The target is a MarR family transcriptional regulator from Hyphomicrobiales, and the binder is a 63-residue minibinder.

Target sequence: MRRDLLQSLTLTLLQAGRVWRRAADEVVTAYGLTEATALPLLLIGRLGGDLRQTALAEALGVEGPSLVRLLDQLCEAGLVTRREDPTDRRAKVLHLTPEGLARAAAIEARFDALREVVFGALDDDDLRAALRVLRVLQADGSKVDKSKDSTVHKGSTVQKGSTVLANTRDEAAPAPRVNGGGRS

Starting binder: PKKLTEEEKEALREKGYEEMKEFGVLEDPRAALYYFRNFVEQYAPGLSEELDEFAEEYIKSLQ

Predicted starting complex, target first:
């Protein structure tokens, strides 16, 4: 029955999201990061080497002071450096150190490998169909928000913590757990 | 788009290789490509089409 199919779809989506988030957390933890520190590290890698702190804060959806603390932790760990902009000594440009870039590269490769294990046998048509389904929620977030009895999040993005990680890593996320036990 | 000179490309290959070897990313082509691409991007921000071609050709040559 169509009602049962729709119910299964939404329950499966919620559970699949939790499974992927747990797998992603295990990957980053294997490299000595938390969800909070991993996301800035990976975003600096994705957005490029001339990334200003303010642009990163906007992309992460966090307040400047919170980002400064996370960047301080990443700098202390030897993963990120901040350079002054030669034209504006108050502006900081962010870079990954060689160790930071290697860690980001390993993490991204782990996610790519995980996607292949989980989804690699699917036809492109299946993948495109799944994306069409998921994009209904992204494109029509106002429909979800205006539902009278909806307990689903309001707007196109939800709270900055978990949701920011999911949004900025949407190609990285869905997979069963990866065994990341080989740490430090 | 910004262009790299042949001297810059050679220096980037040498330095990038040393770093990838030191940090153990050469063994996984996905990690090596990611590393080298971003290493070059940090050197030359905004170099898009030439960057991808340069990085892919170099990492493939290491296979």
């Amino acid at each position: 029955m169509r009602r049962d199919l729709l119910q299964s779809l939404t329950l499966t989506l919620l559970q699949a999201g939790r499974v992927w988030r747990r797998a992603a957390d295990e990957v980053v933890t294997a490299y000595g990061l938390t969800e909070a520190t991993a996301l800035p590290l990976l975003l600096i890698g994705r957005l490029g080497g001339d990334l200003r702190q303010t642009a990163l804060a906007e992309a992460l959806g966090v307040e400047g002071p919170s980002l400064v603390r996370l960047l301080d932790q990443l700098c202390e760990a030897g993963l990120v450096t901040r350079r002054e902009d030669p034209t504006d000594r108050r502006a900081k440009v962010l870079h990954l150190t060689p160790e930071g870039l290697a860690r980001a590269a390993a993490i991204e490769a782990r996610f790519d490998a995980l996607r292949e294990v989980v989804f690699g046998a699917l036809d492109d048509d299946d993948l495109r169909a799944a994306l069409r389904v998921l994009r209904v929620l992204q494109a029509d977030g106002s429909k979800v928000d205006k539902s009278k009895d909806s307990t689903v999040h309001k707007g196109s993005t939800v709270q900055k913590g978990s949701t920011v990680l999911a949004n900025t890593r949407d190609e990285a996320a869905p997979a069963p757990r990866v065994n990341g036990g080989g740490r430090s | 788009p910004k262009k790299l000179t042949e001297e810059e490309k050679e220096a980037l290959r040498e330095k990038g290789y040393e770093e990838m070897k030191e940090f153990g990313v050469l063994e996984d082509p996905r990690a090596a490509l990611y590393y080298f691409r971003n290493f070059v991007e940090q050197y030359a921000p905004g170099l898009s089409e030439e960057l991808d071609e340069f990085a892919e050709e170099y990492i493939k040559s290491l296979q």

The site includes a target helix running from P98 to E116, the strand residues H95 and L96, and a helix end and loop spanning I44 to D50. All structures and binding effects here are computed, not measured. Each variant is made from the best design so far, called the parent, and compared with it.

Problem: Classify the variant with F to I at binder position 23 as affinity-enhancing, affinity-reducing or neutral.

Solution: Strongly affinity-reducing, by prediction. F23, in the binder's first helix, lies against target P98, E99 and A102, whereas the variant has no reliable bound structure. The shorter, branched isoleucine probably cannot cover the same surface as the flat ring.

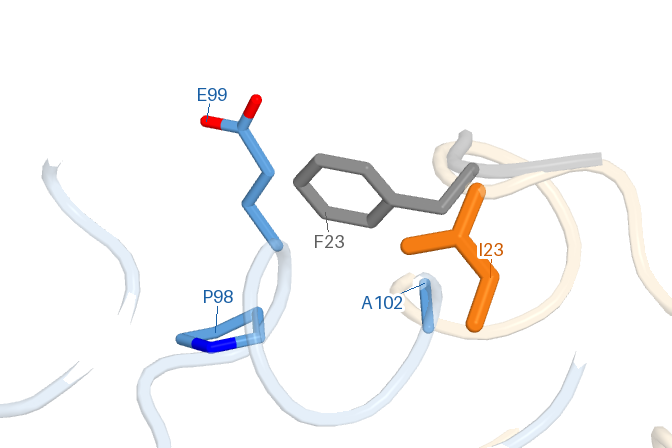
F to I at position 23, overlaid on the parent's pose, with the old side chain gray, the new one orange and target P98, E99 and A102 blue. Here and below, any dashes link polar atoms that lie close in one sampled model; the text goes by what most predictions agree on, which may be fewer bonds.

Problem: Is it true, as my colleague thinks, that V to F at position 25 together with N to H at position 38 weakens binding?

Solution: Yes, weaker binding is predicted. The parent's loop residue V25 touches target A102, and N38, in its second helix, touches target L101. The variant cannot be placed with confidence. Either larger side chain might crowd the interface, but their effects cannot be separated here.

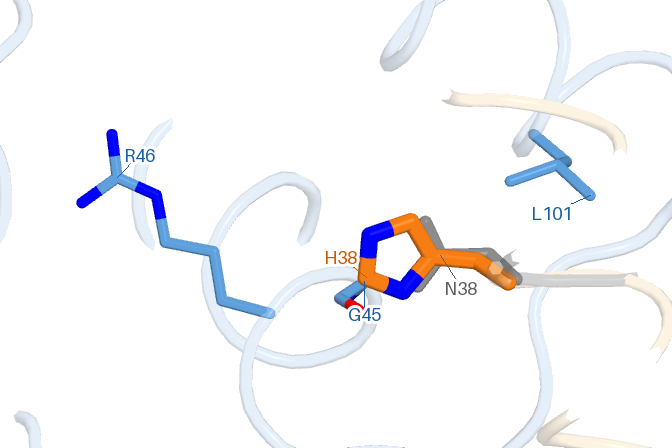
N to H at position 38, overlaid on the parent's pose near target G45, R46 and L101.

Problem: Suppose P to G at position 45 were introduced into the binder. What would happen to its binding?

Solution: It is predicted to improve, and this variant becomes the parent. The loop proline rests on target D50, while glycine makes no lasting contact, so the contacts do not explain the gain. A more flexible loop may let the neighboring helix settle better.

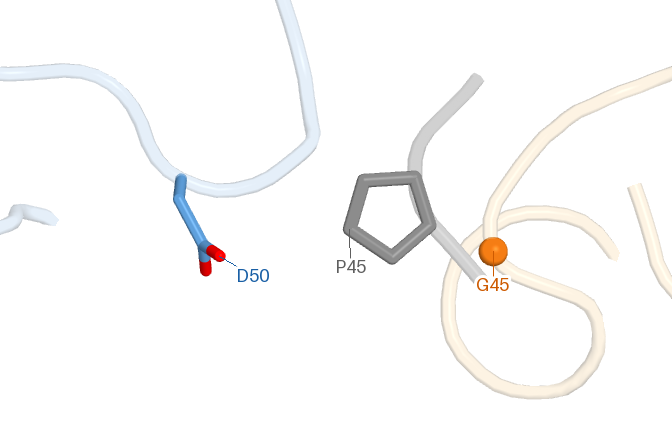
P to G at position 45, beside target D50.

Problem: If we change Y to L at position 35, do we lose affinity?

Solution: Yes, predicted affinity falls sharply. Y35, in the second helix, covers target L101 and A102, and with leucine no dependable binding mode emerges. Leucine is hydrophobic too, which suggests that the ring's shape, its reach or its hydroxyl matters.

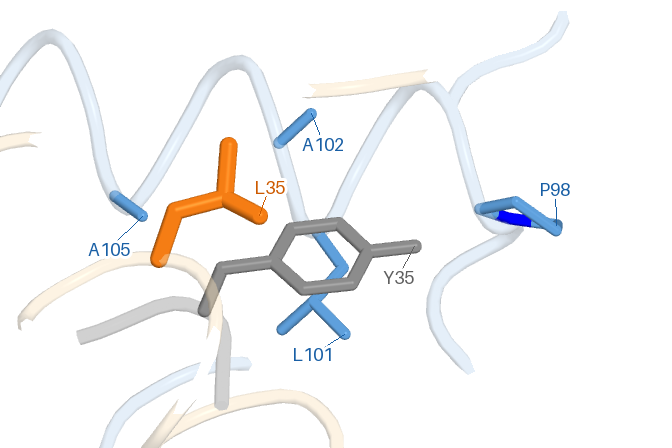
Y to L at position 35, with target P98, L101, A102 and A105.

Problem: Is the variant with Y to T at position 34 worse at binding than the parent?

Solution: Yes, it is predicted to be far worse. Y34 extends from the second helix across target L101, A104, A105 and E108, and the variant's placement is uncertain. Small alanines leave room for a broad ring against the target helix, a space threonine is probably too short to fill.

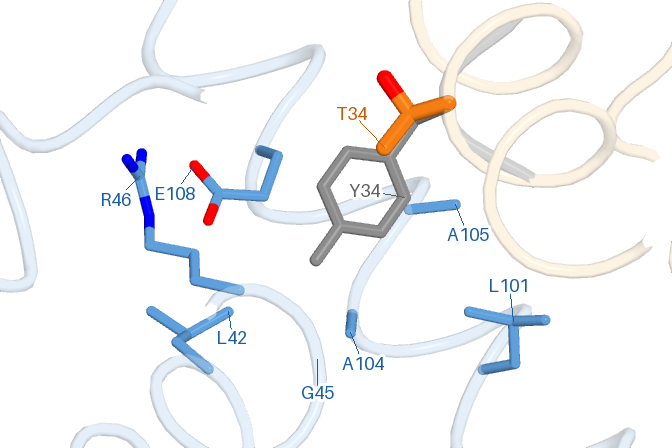
Y to T at position 34, overlaid on the parent's pose near target L101, A104, A105 and E108.

Problem: Would Q to Y at position 42 hurt the binder's grip on the target?

Solution: No, the modelled grip improves, and this variant becomes the parent. Q42, in the second helix, only grazes target L101 in the G45 design, whereas tyrosine sits against target H95. Contact between the two rings plausibly offers more than a loosely engaged glutamine.

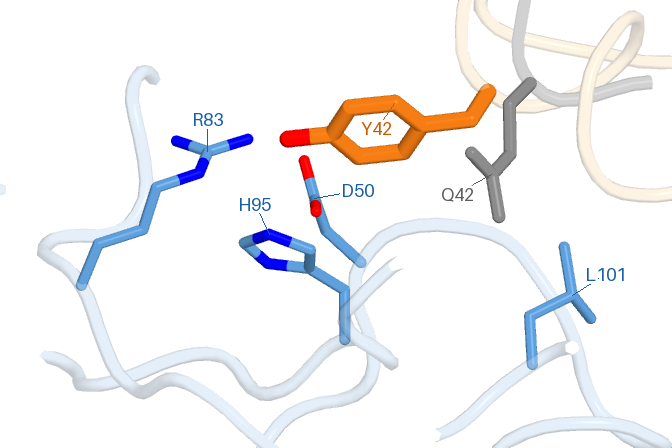
Q to Y at position 42, with target D50, R83, H95 and L101.

Problem: Classify the variant with E to R at position 41 and L to P at position 47 as affinity-enhancing, affinity-reducing or neutral.

Solution: Affinity-reducing, as computed. Neither original residue holds a steady target contact. R41, in the second helix, brushes target R46, while P47, in a loop, stays unengaged. Binder Y42 gains contacts with target G48 and L96 and a hydrogen bond to the backbone of target I44, so the contacts do not account for the loss. Proline may constrain the loop unfavorably, but it is not tested alone.

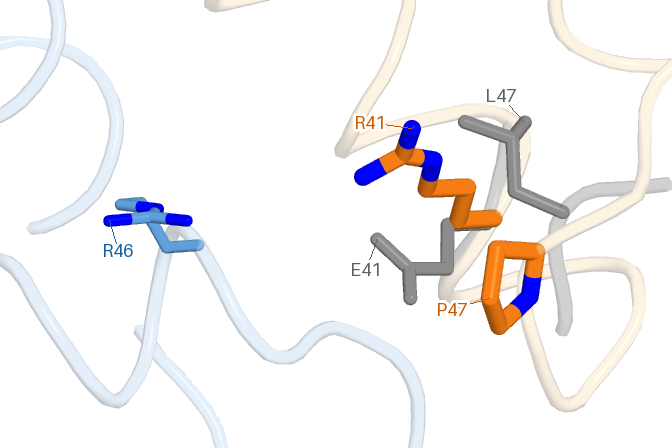
E to R at position 41 and L to P at position 47, with target R46 and the parent overlaid on the variant's pose.

Problem: My colleague thinks that D to I at position 28 together with N to I at position 38 gives poorer binding. Do you agree?

Solution: Yes, predicted binding is much poorer. The loop residue D28 skims target A109, and N38 meets target L101. With both isoleucines, no convincing complex forms in the prediction. Each mutation replaces a small polar group with a branched hydrophobic one, and either could be responsible.

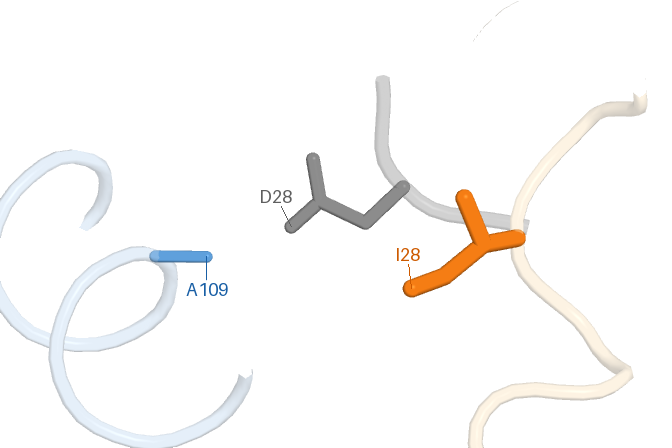
D to I at position 28, overlaid on the parent's pose beside target A109.

Problem: Suppose E to R at position 41 and Y to Q at position 42 were introduced together. What would happen to binding?

Solution: It is expected to improve greatly, and both mutations pass into the new parent. Unlike the unengaged E41, R41 hydrogen-bonds to the backbone of target R46. Q42 keeps the contact that tyrosine had with target H95, adds target L96 and hydrogen-bonds to its backbone.

The binder also shifts. Its Y34 leaves target L101 and A104 to touch and hydrogen-bond with target D112, and its N38 moves from target L101 to target G45. This variant differs only by R41 from the earlier, lower-ranked parent carrying G45 and Q42, so arginine helps in that setting. Its long side chain may anchor a pose in which glutamine can reach the target strand.

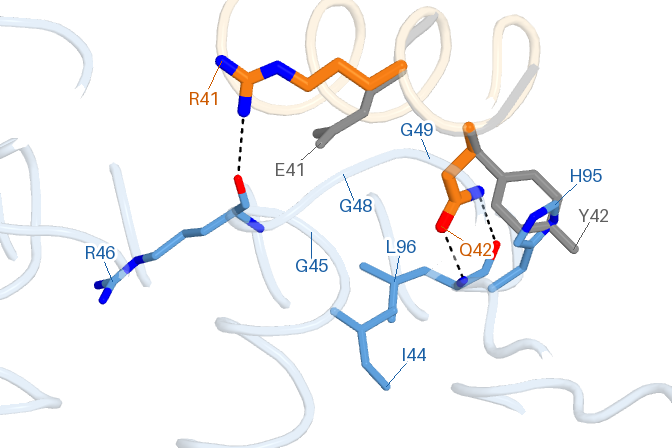
E to R at position 41 and Y to Q at position 42 near target R46, H95 and L96, with the parent overlaid on the variant's pose.

Problem: If we change Q to L at position 42, do we lose affinity?

Solution: Yes, computed affinity drops steeply. Q42 contacts target H95 and L96, while the leucine variant finds no well-defined position on the target. Leucine cannot form the hydrogen bond to the L96 backbone, which this pose probably needs, and it lacks the ring that tyrosine offered in the earlier pose.

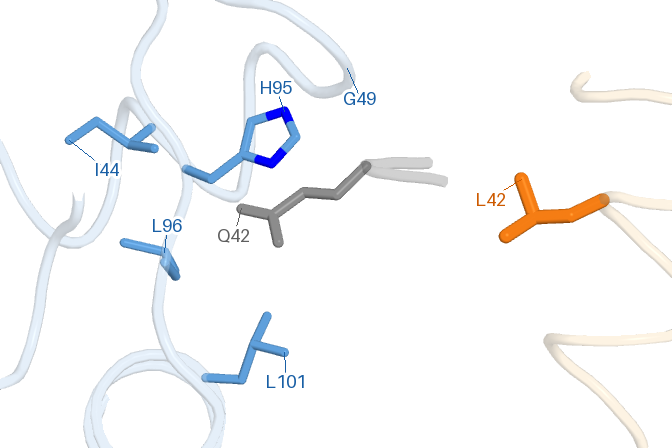
Q to L at position 42, overlaid on the parent's pose near target I44, H95 and L96.

Problem: Is the variant with N to K at position 38 worse at binding than the parent?

Solution: Yes, far worse in the prediction. N38 fits against target G45, and with lysine the bound arrangement is unreliable. Glycine allows a close approach, which may leave little room for a long, charged side chain.

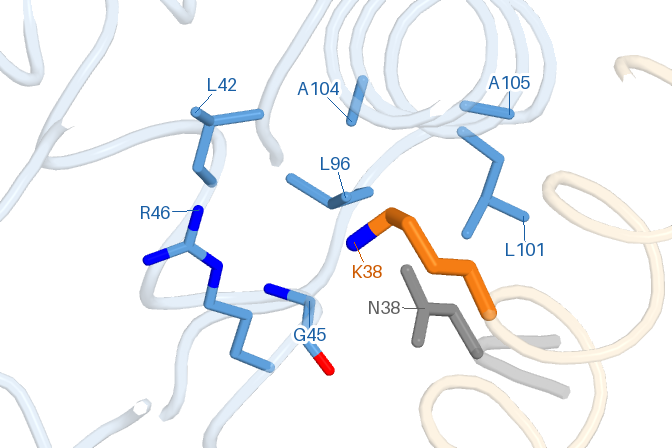
N to K at position 38, overlaid on the parent's pose near target G45, R46 and L101.

Problem: Would R to V at position 30 hurt the binder's grip?

Solution: No, predicted binding holds about steady, and the parent is kept. From the second helix, valine touches target A109 and D112 just as arginine does, although binder L47 loses its contact with target G48. Arginine's positive charge apparently adds little, despite the nearby aspartate.

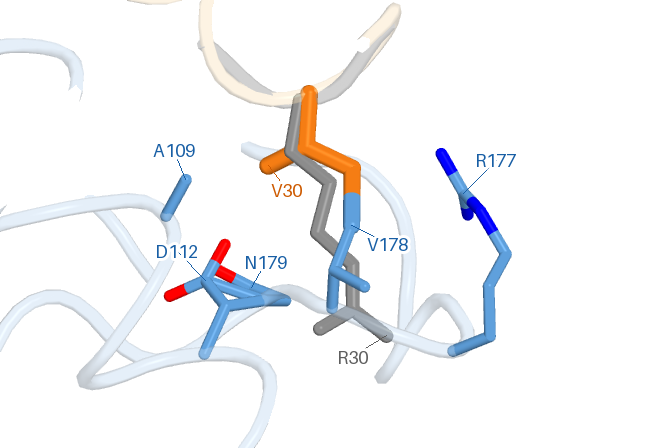
R to V at position 30 near target A109 and D112, with the parent overlaid on the variant's pose.

Problem: Classify the variant with D to S at position 28 as affinity-enhancing, affinity-reducing or neutral.

Solution: It is predicted to be affinity-reducing. Both residues only graze target A109. Elsewhere, binder R41 gains packing against target R46, but binder L47 loses contact with target L47 and G48. Aspartate often stabilizes the start of a helix, so D28 may help indirectly by holding the second helix in place.

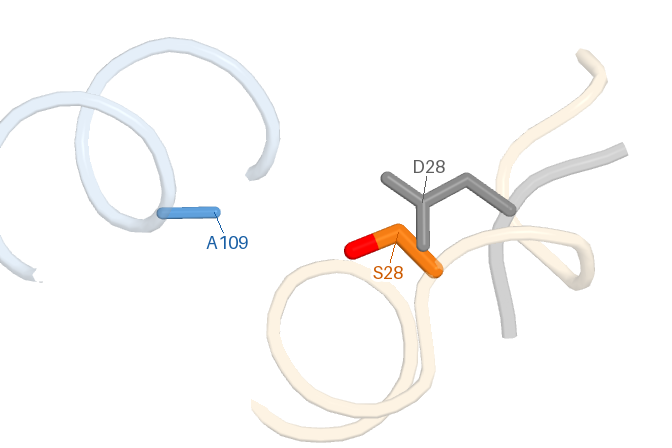
D to S at position 28, beside target A109.

Problem: Is it true, as my colleague thinks, that N to H at position 38 alone makes binding poorer?

Solution: Yes, the computed loss is large. Asparagine lies against target G45, whereas the histidine variant has no trustworthy placement. Histidine can also form hydrogen bonds, so the likelier difficulty is the size or shape of its ring.

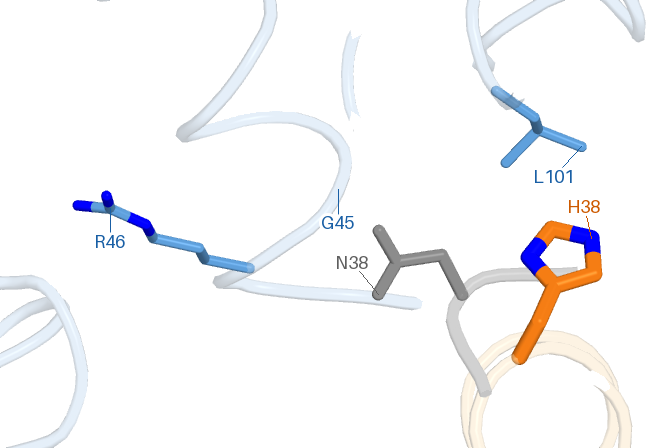
N to H at position 38, overlaid on the parent's pose near target G45, R46 and L101.

Problem: Suppose E to D at position 6 were introduced. What would happen to binding?

Solution: Little change is predicted, and the parent stays. At this position in the first helix neither residue makes a lasting target contact, and the mutation preserves the negative charge.

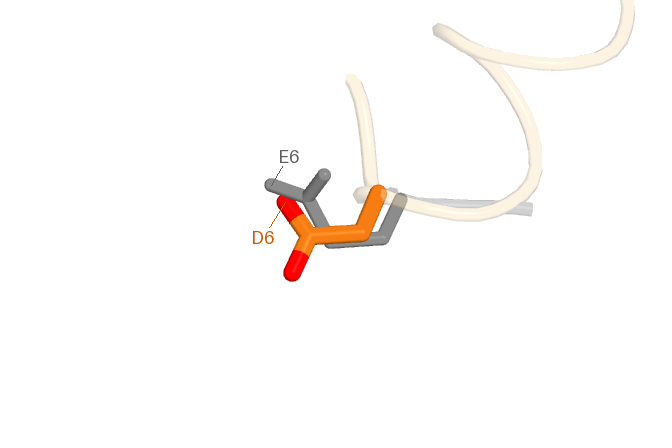
E to D at position 6, with no target residue close enough to draw.

The best design carries two mutations from the start, P to G at position 45 and E to R at position 41, with position 42 back at glutamine. It is predicted to bind far better than the starting binder, and its interface is modelled with confidence.

Final binder: PKKLTEEEKEALREKGYEEMKEFGVLEDPRAALYYFRNFVRQYAGGLSEELDEFAEEYIKSLQ

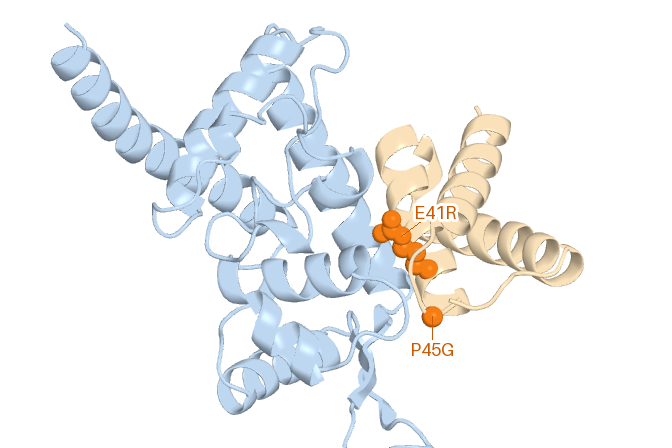
The final complex, with the target pale blue, the binder pale orange and the side chains that differ from the start as orange spheres.

The predictions favor a binder that lays aromatic rings along the target's alanine-rich helix. Binder F23 and Y35 cover the region from target P98 to A102, while binder Y34 spans target A105 to D112 and hydrogen-bonds to the latter. Beside this patch, they favor polar side chains that reach the target's backbone: arginine at binder position 41 for target R46 and, alongside it, glutamine at position 42 for target L96.

Elsewhere in the binder, they favor a compact asparagine at position 38, aspartate at 28 and glycine over proline at 45, while position 30 tolerates valine and position 6 aspartate. The changes to avoid, by prediction, are smaller nonaromatic residues at 23, 34 and 35, bulkier residues at 38, serine at 28 and leucine at 42.